Reading the PocR interface one variant at a time: what a nanobody needs here

The residue to know on this target is W80, a broad aromatic that sits in a greasy helical patch with L13, L17 and L38. The target is PocR, the Pdu/cob regulatory protein of Enterobacteriaceae, possibly just one domain of it. Well away from W80 in the sequence, its C-terminal end offers something quite different: R132, H133 and R134, rich in positive charge and exposed backbone.

The binder is a nanobody, numbered here straight along the chain. In the starting design, CDR3 residue F103 packed on the target's V14, L17, L38 and W80, while CDR2 and the neighbouring framework covered the C-terminal end. Every structure and every binding outcome below was computed; nobody has measured any of it.

Target: MVNSFTSNTDTILVENLLTSSETDYSLSRHEKKRIAVLRYIEANLYSKLTLDSVAAHVCLSANYFSRFFKKRQGINFKTWVNQRRMHRAGELLCNTDQTIDHIARKLQYAQTSYFCRVFHATYHMSPQMYRRHR
Starting design: EVQLAESGGGLVEPGGSLRLSCAASGRIDGVEFVGWGRQAPGKQRELVATITRGGRLAYVDSVKGRFTISRDNAKNTVYLQMNSLKPEDTAVYYCNALTWLDFGLVKHSWGQGTQVTVSS

F33H + W100R changed one aromatic in CDR1 and one in CDR3. This variant was predicted to be far less sticky toward the target, so the starting design stayed the best. F33 had packed on the target's F5 and M125, and W100 on F5, D10, H87 and Y123, with a side-chain H-bond to the backbone of F5. The variant's own pose was too uncertain to read. A likely factor is that charged arginine is a poor stand-in for a large aromatic among such neighbours.

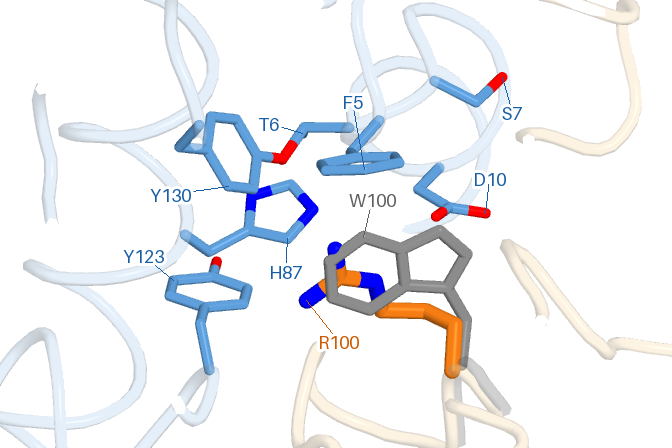
W100R laid onto the earlier design's pose, old side chain gray, new one orange, and target residues including F5, D10, H87 and Y123 blue. These views use one predicted model apiece and draw its polar contacts as dashes; only those that persist from model to model count as bonds in the text.

F33H + Y59M + F103L touched all three areas: CDR1, CDR2 and CDR3. Predicted outcome: a large loss of affinity, and nothing was carried forward. H33 gained an H-bond to the target's Y130, and M59 kept the backbone H-bond to R132. L103, however, only grazed R34, Q73 and W80, and its backbone H-bond to R84 was gone. The whole pose also moved, costing L47 its backbone H-bond with H124. Leucine is smaller than phenylalanine and probably filled the W80 patch less well, though three edits came together.

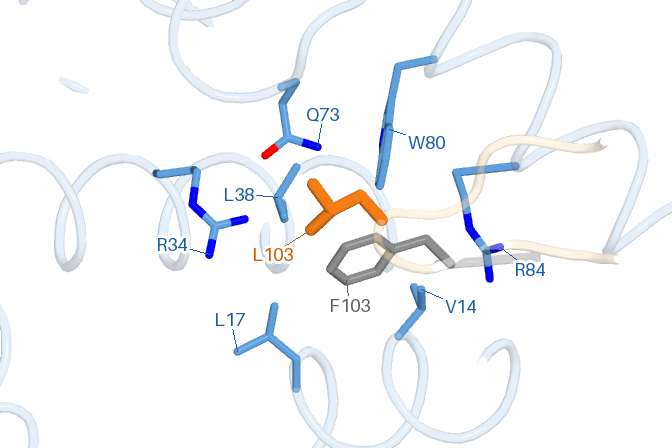
F103L beside target residues V14, L17, L38, W80 and R84.

T50I + R56F + G104R put two greasy side chains in CDR2 and a charged one in CDR3. Interaction with the target was predicted to be strongly disfavoured, and the best design so far was kept. T50 had made an H-bond to the target's H133; R56 had packed on H133 and reached the backbone of R134 with a side-chain H-bond. Isoleucine and phenylalanine side chains cannot form H-bonds, which may be part of the cost. No trustworthy pose emerged to show more.

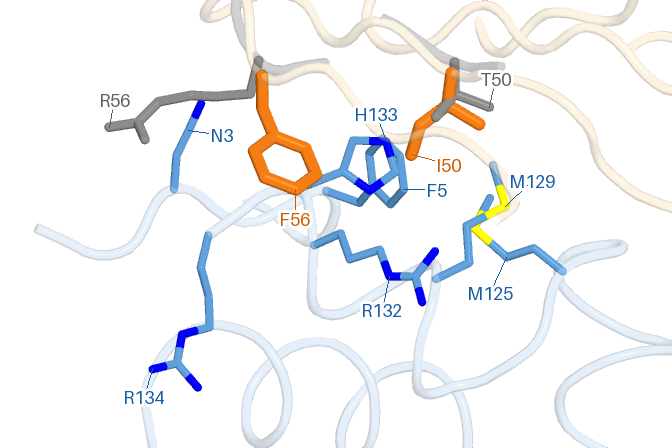
T50I and R56F laid onto the earlier design's pose, near target residues M129, R132, H133 and R134.

F33L + W100Y + H108M came next, one substitution in CDR1 and two in CDR3. Binding was predicted to come out far weaker than for the best design so far, which therefore stood. H108 had used its side chain to H-bond the backbone of the target's T122 while packing on Y123 and H124. Methionine cannot make that H-bond, a plausible contributor. Tyrosine at 100 is still aromatic, so the result can't be pinned on that position, and the new contacts couldn't be read.

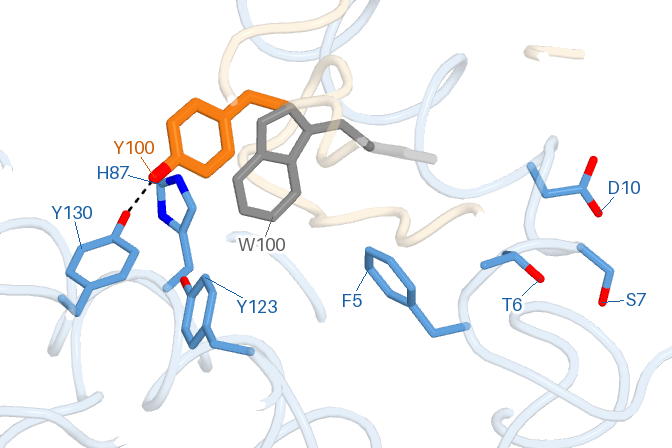
W100Y with target residues including F5, D10, H87 and Y123.

G54P + R56W + H108R combined two CDR2 changes with one in CDR3. The interface was predicted to bind much worse, and the variant was dropped. G54 had no steady contact with the target, but R56 and H108 each held a target backbone, at R134 and T122. Tryptophan is bulky and uncharged, so it probably replaces arginine badly at 56. The variant's pose was unreliable, leaving the three effects tangled.

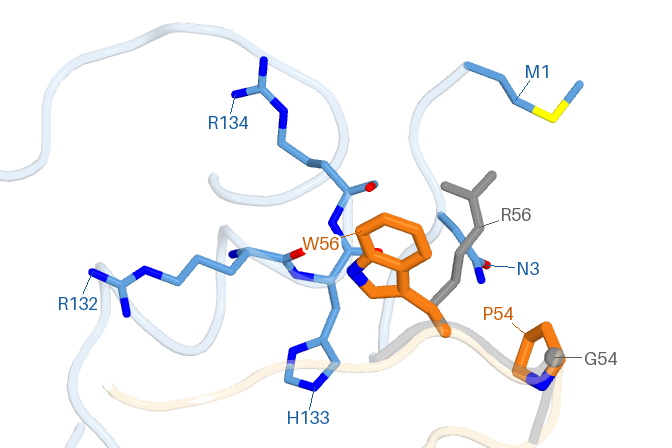
G54P and R56W laid onto the earlier design's pose, near target residues R132, H133 and R134.

T52N + L101G + D102E made one CDR2 change and two in CDR3. This variant was predicted to be stickier toward the target, and it became the best design so far. N52 kept T52's packing on H133 but not on F5; positions 101 and 102 had no steady contact before or after. The binder shifted as a whole: A24 now packed on the target's F5, and the backbones of G26 and I28 H-bonded to N3, while F33 lost F5 and M125 and W100 lost D10. The new contacts around N3 and F5 may explain the gain, but no single edit can claim it.

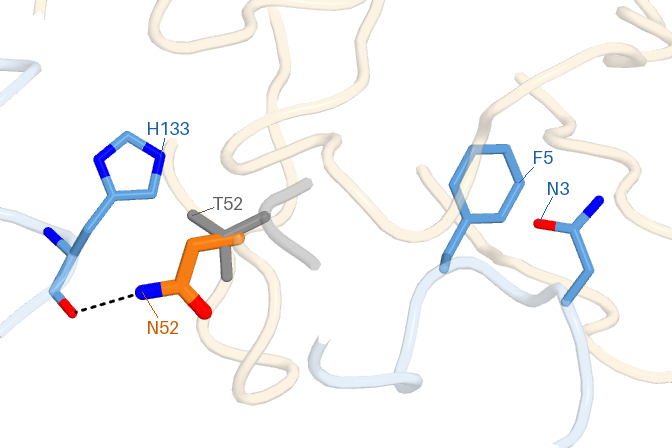
T52N with target residues N3, F5 and H133.

I28V + T50L + L105F, one substitution in each CDR, was built on that design. Predicted outcome: a large loss of affinity, so the new best held. T50 now packed on the target's M129 as well as H-bonding to H133, and L105 packed on W80 and Q83. Leucine's side chain cannot replace the threonine H-bond, one possible reason. With no dependable pose, the effect of the larger ring at 105 remains unknown.

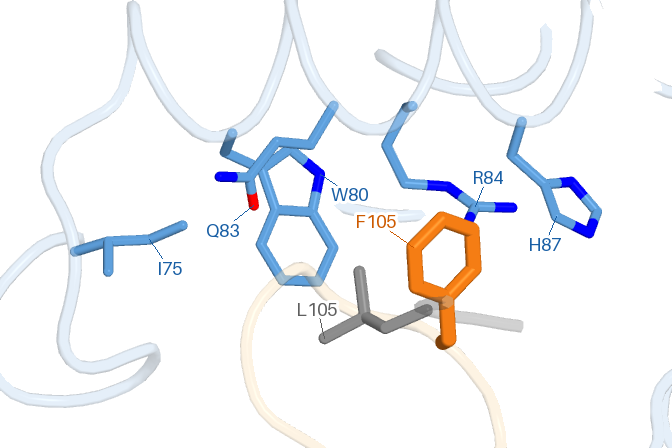
L105F with target residues W80, Q83, R84 and H87.

N52V + R53T + A58L altered three CDR2 positions. Interaction with the target was predicted to be strongly disfavoured, and none of the three was kept. N52 had packed on H133, R53 had H-bonded through its side chain to the backbone of S7, and small A58 had packed on M129, R132 and H133. Leucine may simply be too large for that spot, but the model gave no firm pose to confirm it.

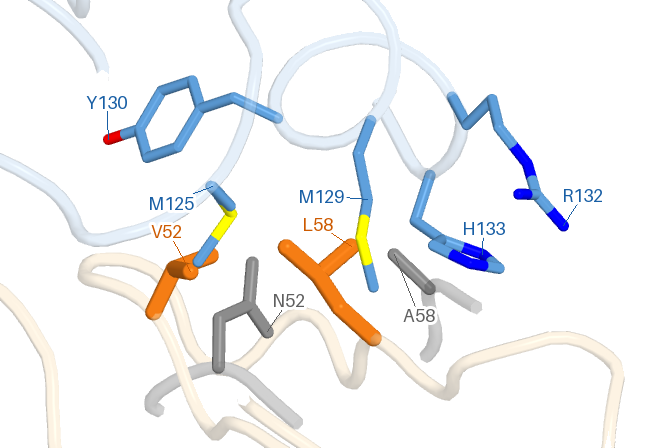
N52V and A58L with target residues M129, R132 and H133.

N52Y + L57S + Y59I also stayed within CDR2. Binding was predicted to come out far weaker than for the best design so far, which was retained. N52 sat against H133, L57 only brushed R132 and H133, and Y59 held R132 through its backbone. Tyrosine is much larger than asparagine, so crowding at 52 is a reasonable guess. The variant's contacts could not be established.

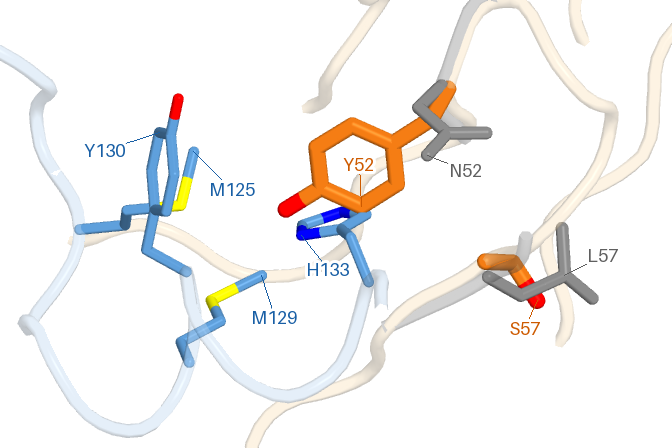
N52Y and L57S laid onto the earlier design's pose, near target residues M129 and H133.

D29S + L57I paired a CDR1 change with a CDR2 one. The interface was predicted to bind better, and both substitutions were carried forward. The contacts don't explain why. S29 kept the backbone H-bond to the target's N3 and packed on S7, but D29's H-bond to T9 and packing there were lost. I57 grazed R132 and H133 just as L57 had.

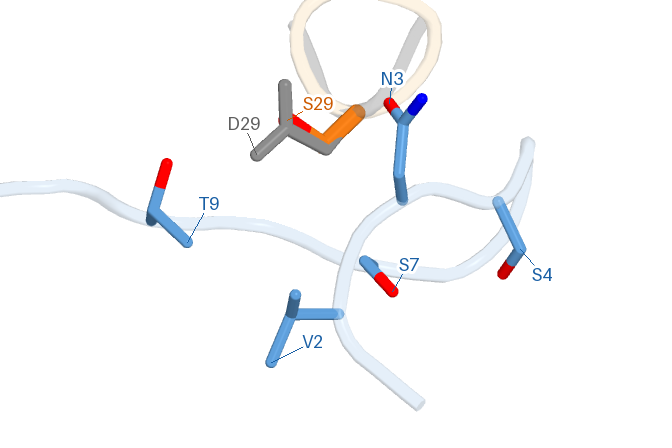
D29S with target residues N3, S7 and T9.

R56Q + Y59F + H108L changed two CDR2 residues and one in CDR3. This variant was predicted to be far less sticky toward the target and was set aside. R56 still packed on H133 and H-bonded to the backbone of R134, and H108 still held the backbone of T122. Leucine at 108 gives up that polar contact, which probably hurt. No reliable pose was available to separate the edits.

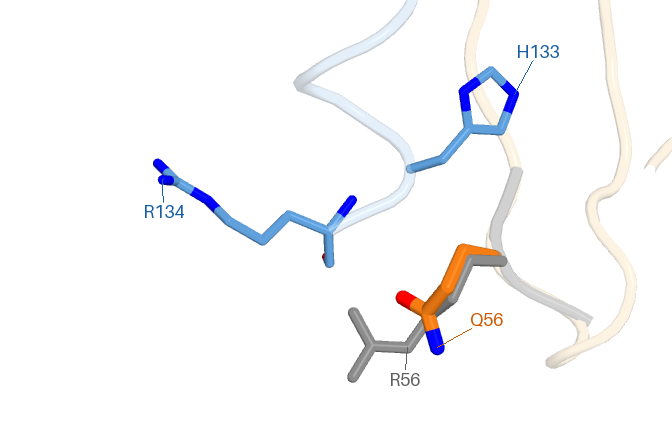
R56Q laid onto the earlier design's pose, near target residues H133 and R134.

R56D + Y59Q kept to CDR2. Predicted outcome: a loss of affinity, plain but not among the large ones, so the best design so far was unchanged. Here the pose was readable. D56 still packed on H133 but no longer H-bonded to the backbone of R134, while Q59 kept the backbone H-bond to R132. Aspartate's shorter side chain losing its hold on R134 is the likeliest reason, although Y59Q was not tested alone.

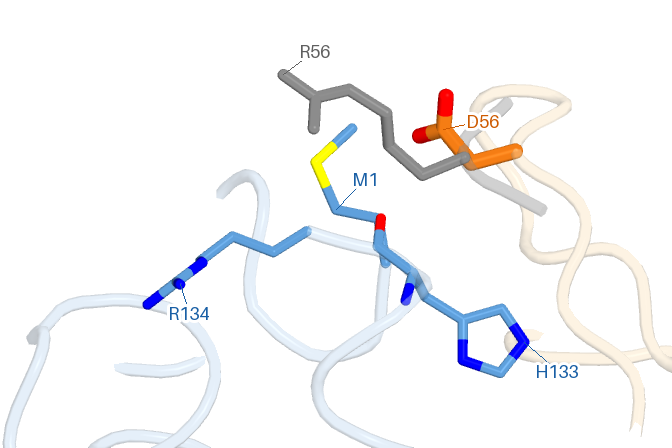
R56D with target residues H133 and R134.

N52S + W100F + G104F made a small CDR2 change and two aromatic ones in CDR3. Interaction with the target was predicted to be favoured, and this variant became the best design so far. S52 still packed on H133, and F100 still packed on H87 and Y123. The visible difference was at 104, where glycine had barely met R84 and H87 but phenylalanine packed on T9 and H87. That added aromatic surface may account for the gain, though the edits were not separated.

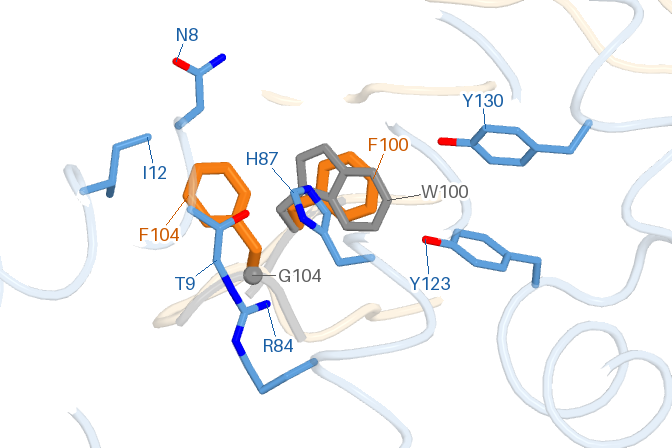
W100F and G104F with target residues including T9, R84, H87 and Y123.

R56K + Y59K + H108R brought in three positively charged side chains. Binding was predicted to come out far weaker than for the best design so far, and none was kept. R56 and H108 were still H-bonding to the backbones of R134 and T122. Extra positive charge near the target's R132 and R134 may be unwelcome, but the pose was too unsure to test that.

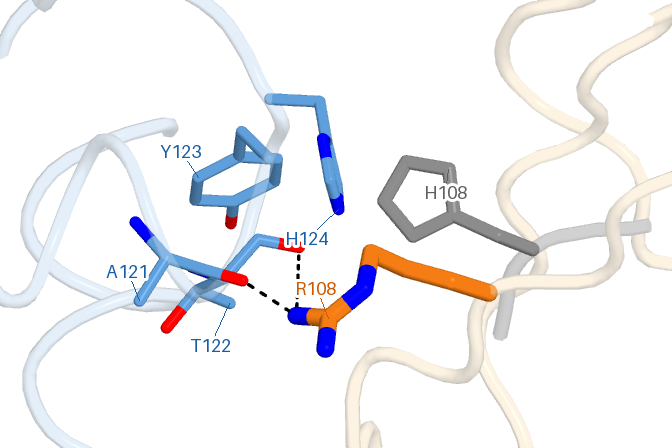
H108R with target residues T122, Y123 and H124.

I57K + F100I + F104H revised one CDR2 and two CDR3 positions. The interface was predicted to bind worse, by a plain margin, and the earlier design stood. K57 still only skimmed R132 and H133. I100 gained F5 but lost Y123, and H104 lost T9 while packing on R84 and H87 and adding a backbone H-bond to R84. Less aromatic packing probably outweighed those gains.

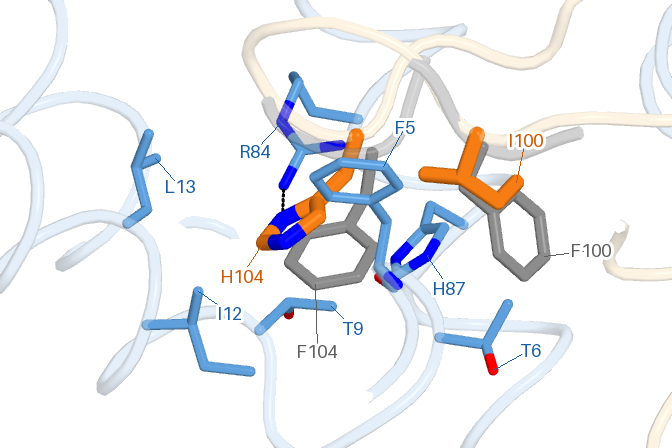
F100I and F104H with target residues including F5, T9, R84 and H87.

The best design overall was therefore the N52S + W100F + G104F variant. Relative to the start it carries D29S, T52S, L57I, W100F, L101G, D102E and G104F, and it is predicted to bind far more strongly.

Final design: EVQLAESGGGLVEPGGSLRLSCAASGRISGVEFVGWGRQAPGKQRELVATISRGGRIAYVDSVKGRFTISRDNAKNTVYLQMNSLKPEDTAVYYCNALTFGEFFLVKHSWGQGTQVTVSS

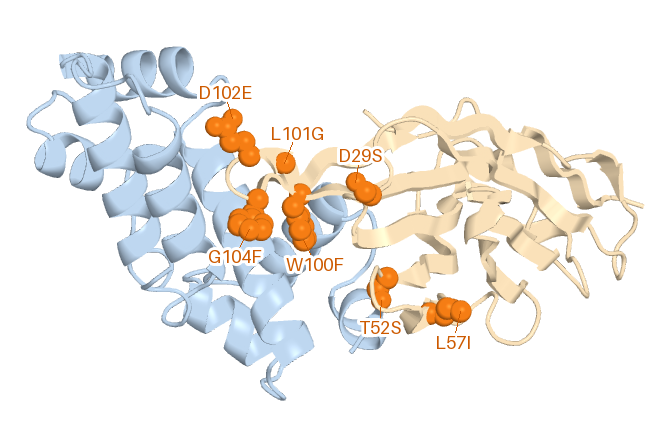
The whole final complex, target pale blue and binder pale orange, with side chains that differ from the start as orange spheres.

What does this target want from a binder? The predictions favor a greasy, aromatic CDR3: F103 against L13, L17, L38 and W80, L105 on W80 and Q83, and phenylalanines at 100 and 104 around T9, H87 and Y123. Arginine and isoleucine at 100, and arginine and histidine at 104, all appeared in losing variants. So did tyrosine at 100, so being aromatic isn't a guarantee.

At the C-terminal end, they favor side chains that can H-bond: threonine at 50 for H133, arginine at 56 for the backbone of R134, and histidine at 108 for the backbone of T122. Every replacement tried at these three sat in a losing variant, always alongside other edits. Position 52 did best small and polar; valine and tyrosine there went with large losses. Alanine at 58 looks worth keeping small, on the evidence of one variant. D61 forms a salt bridge with R132 and was never changed, so leaving it alone is the cautious choice.

Y59 is murkier. It holds R132 through its backbone, and that contact survived two substitutions, yet no variant changing it did better. Above all, avoid trading the H-bonding side chains for greasy ones, or the CDR3 aromatics for charge.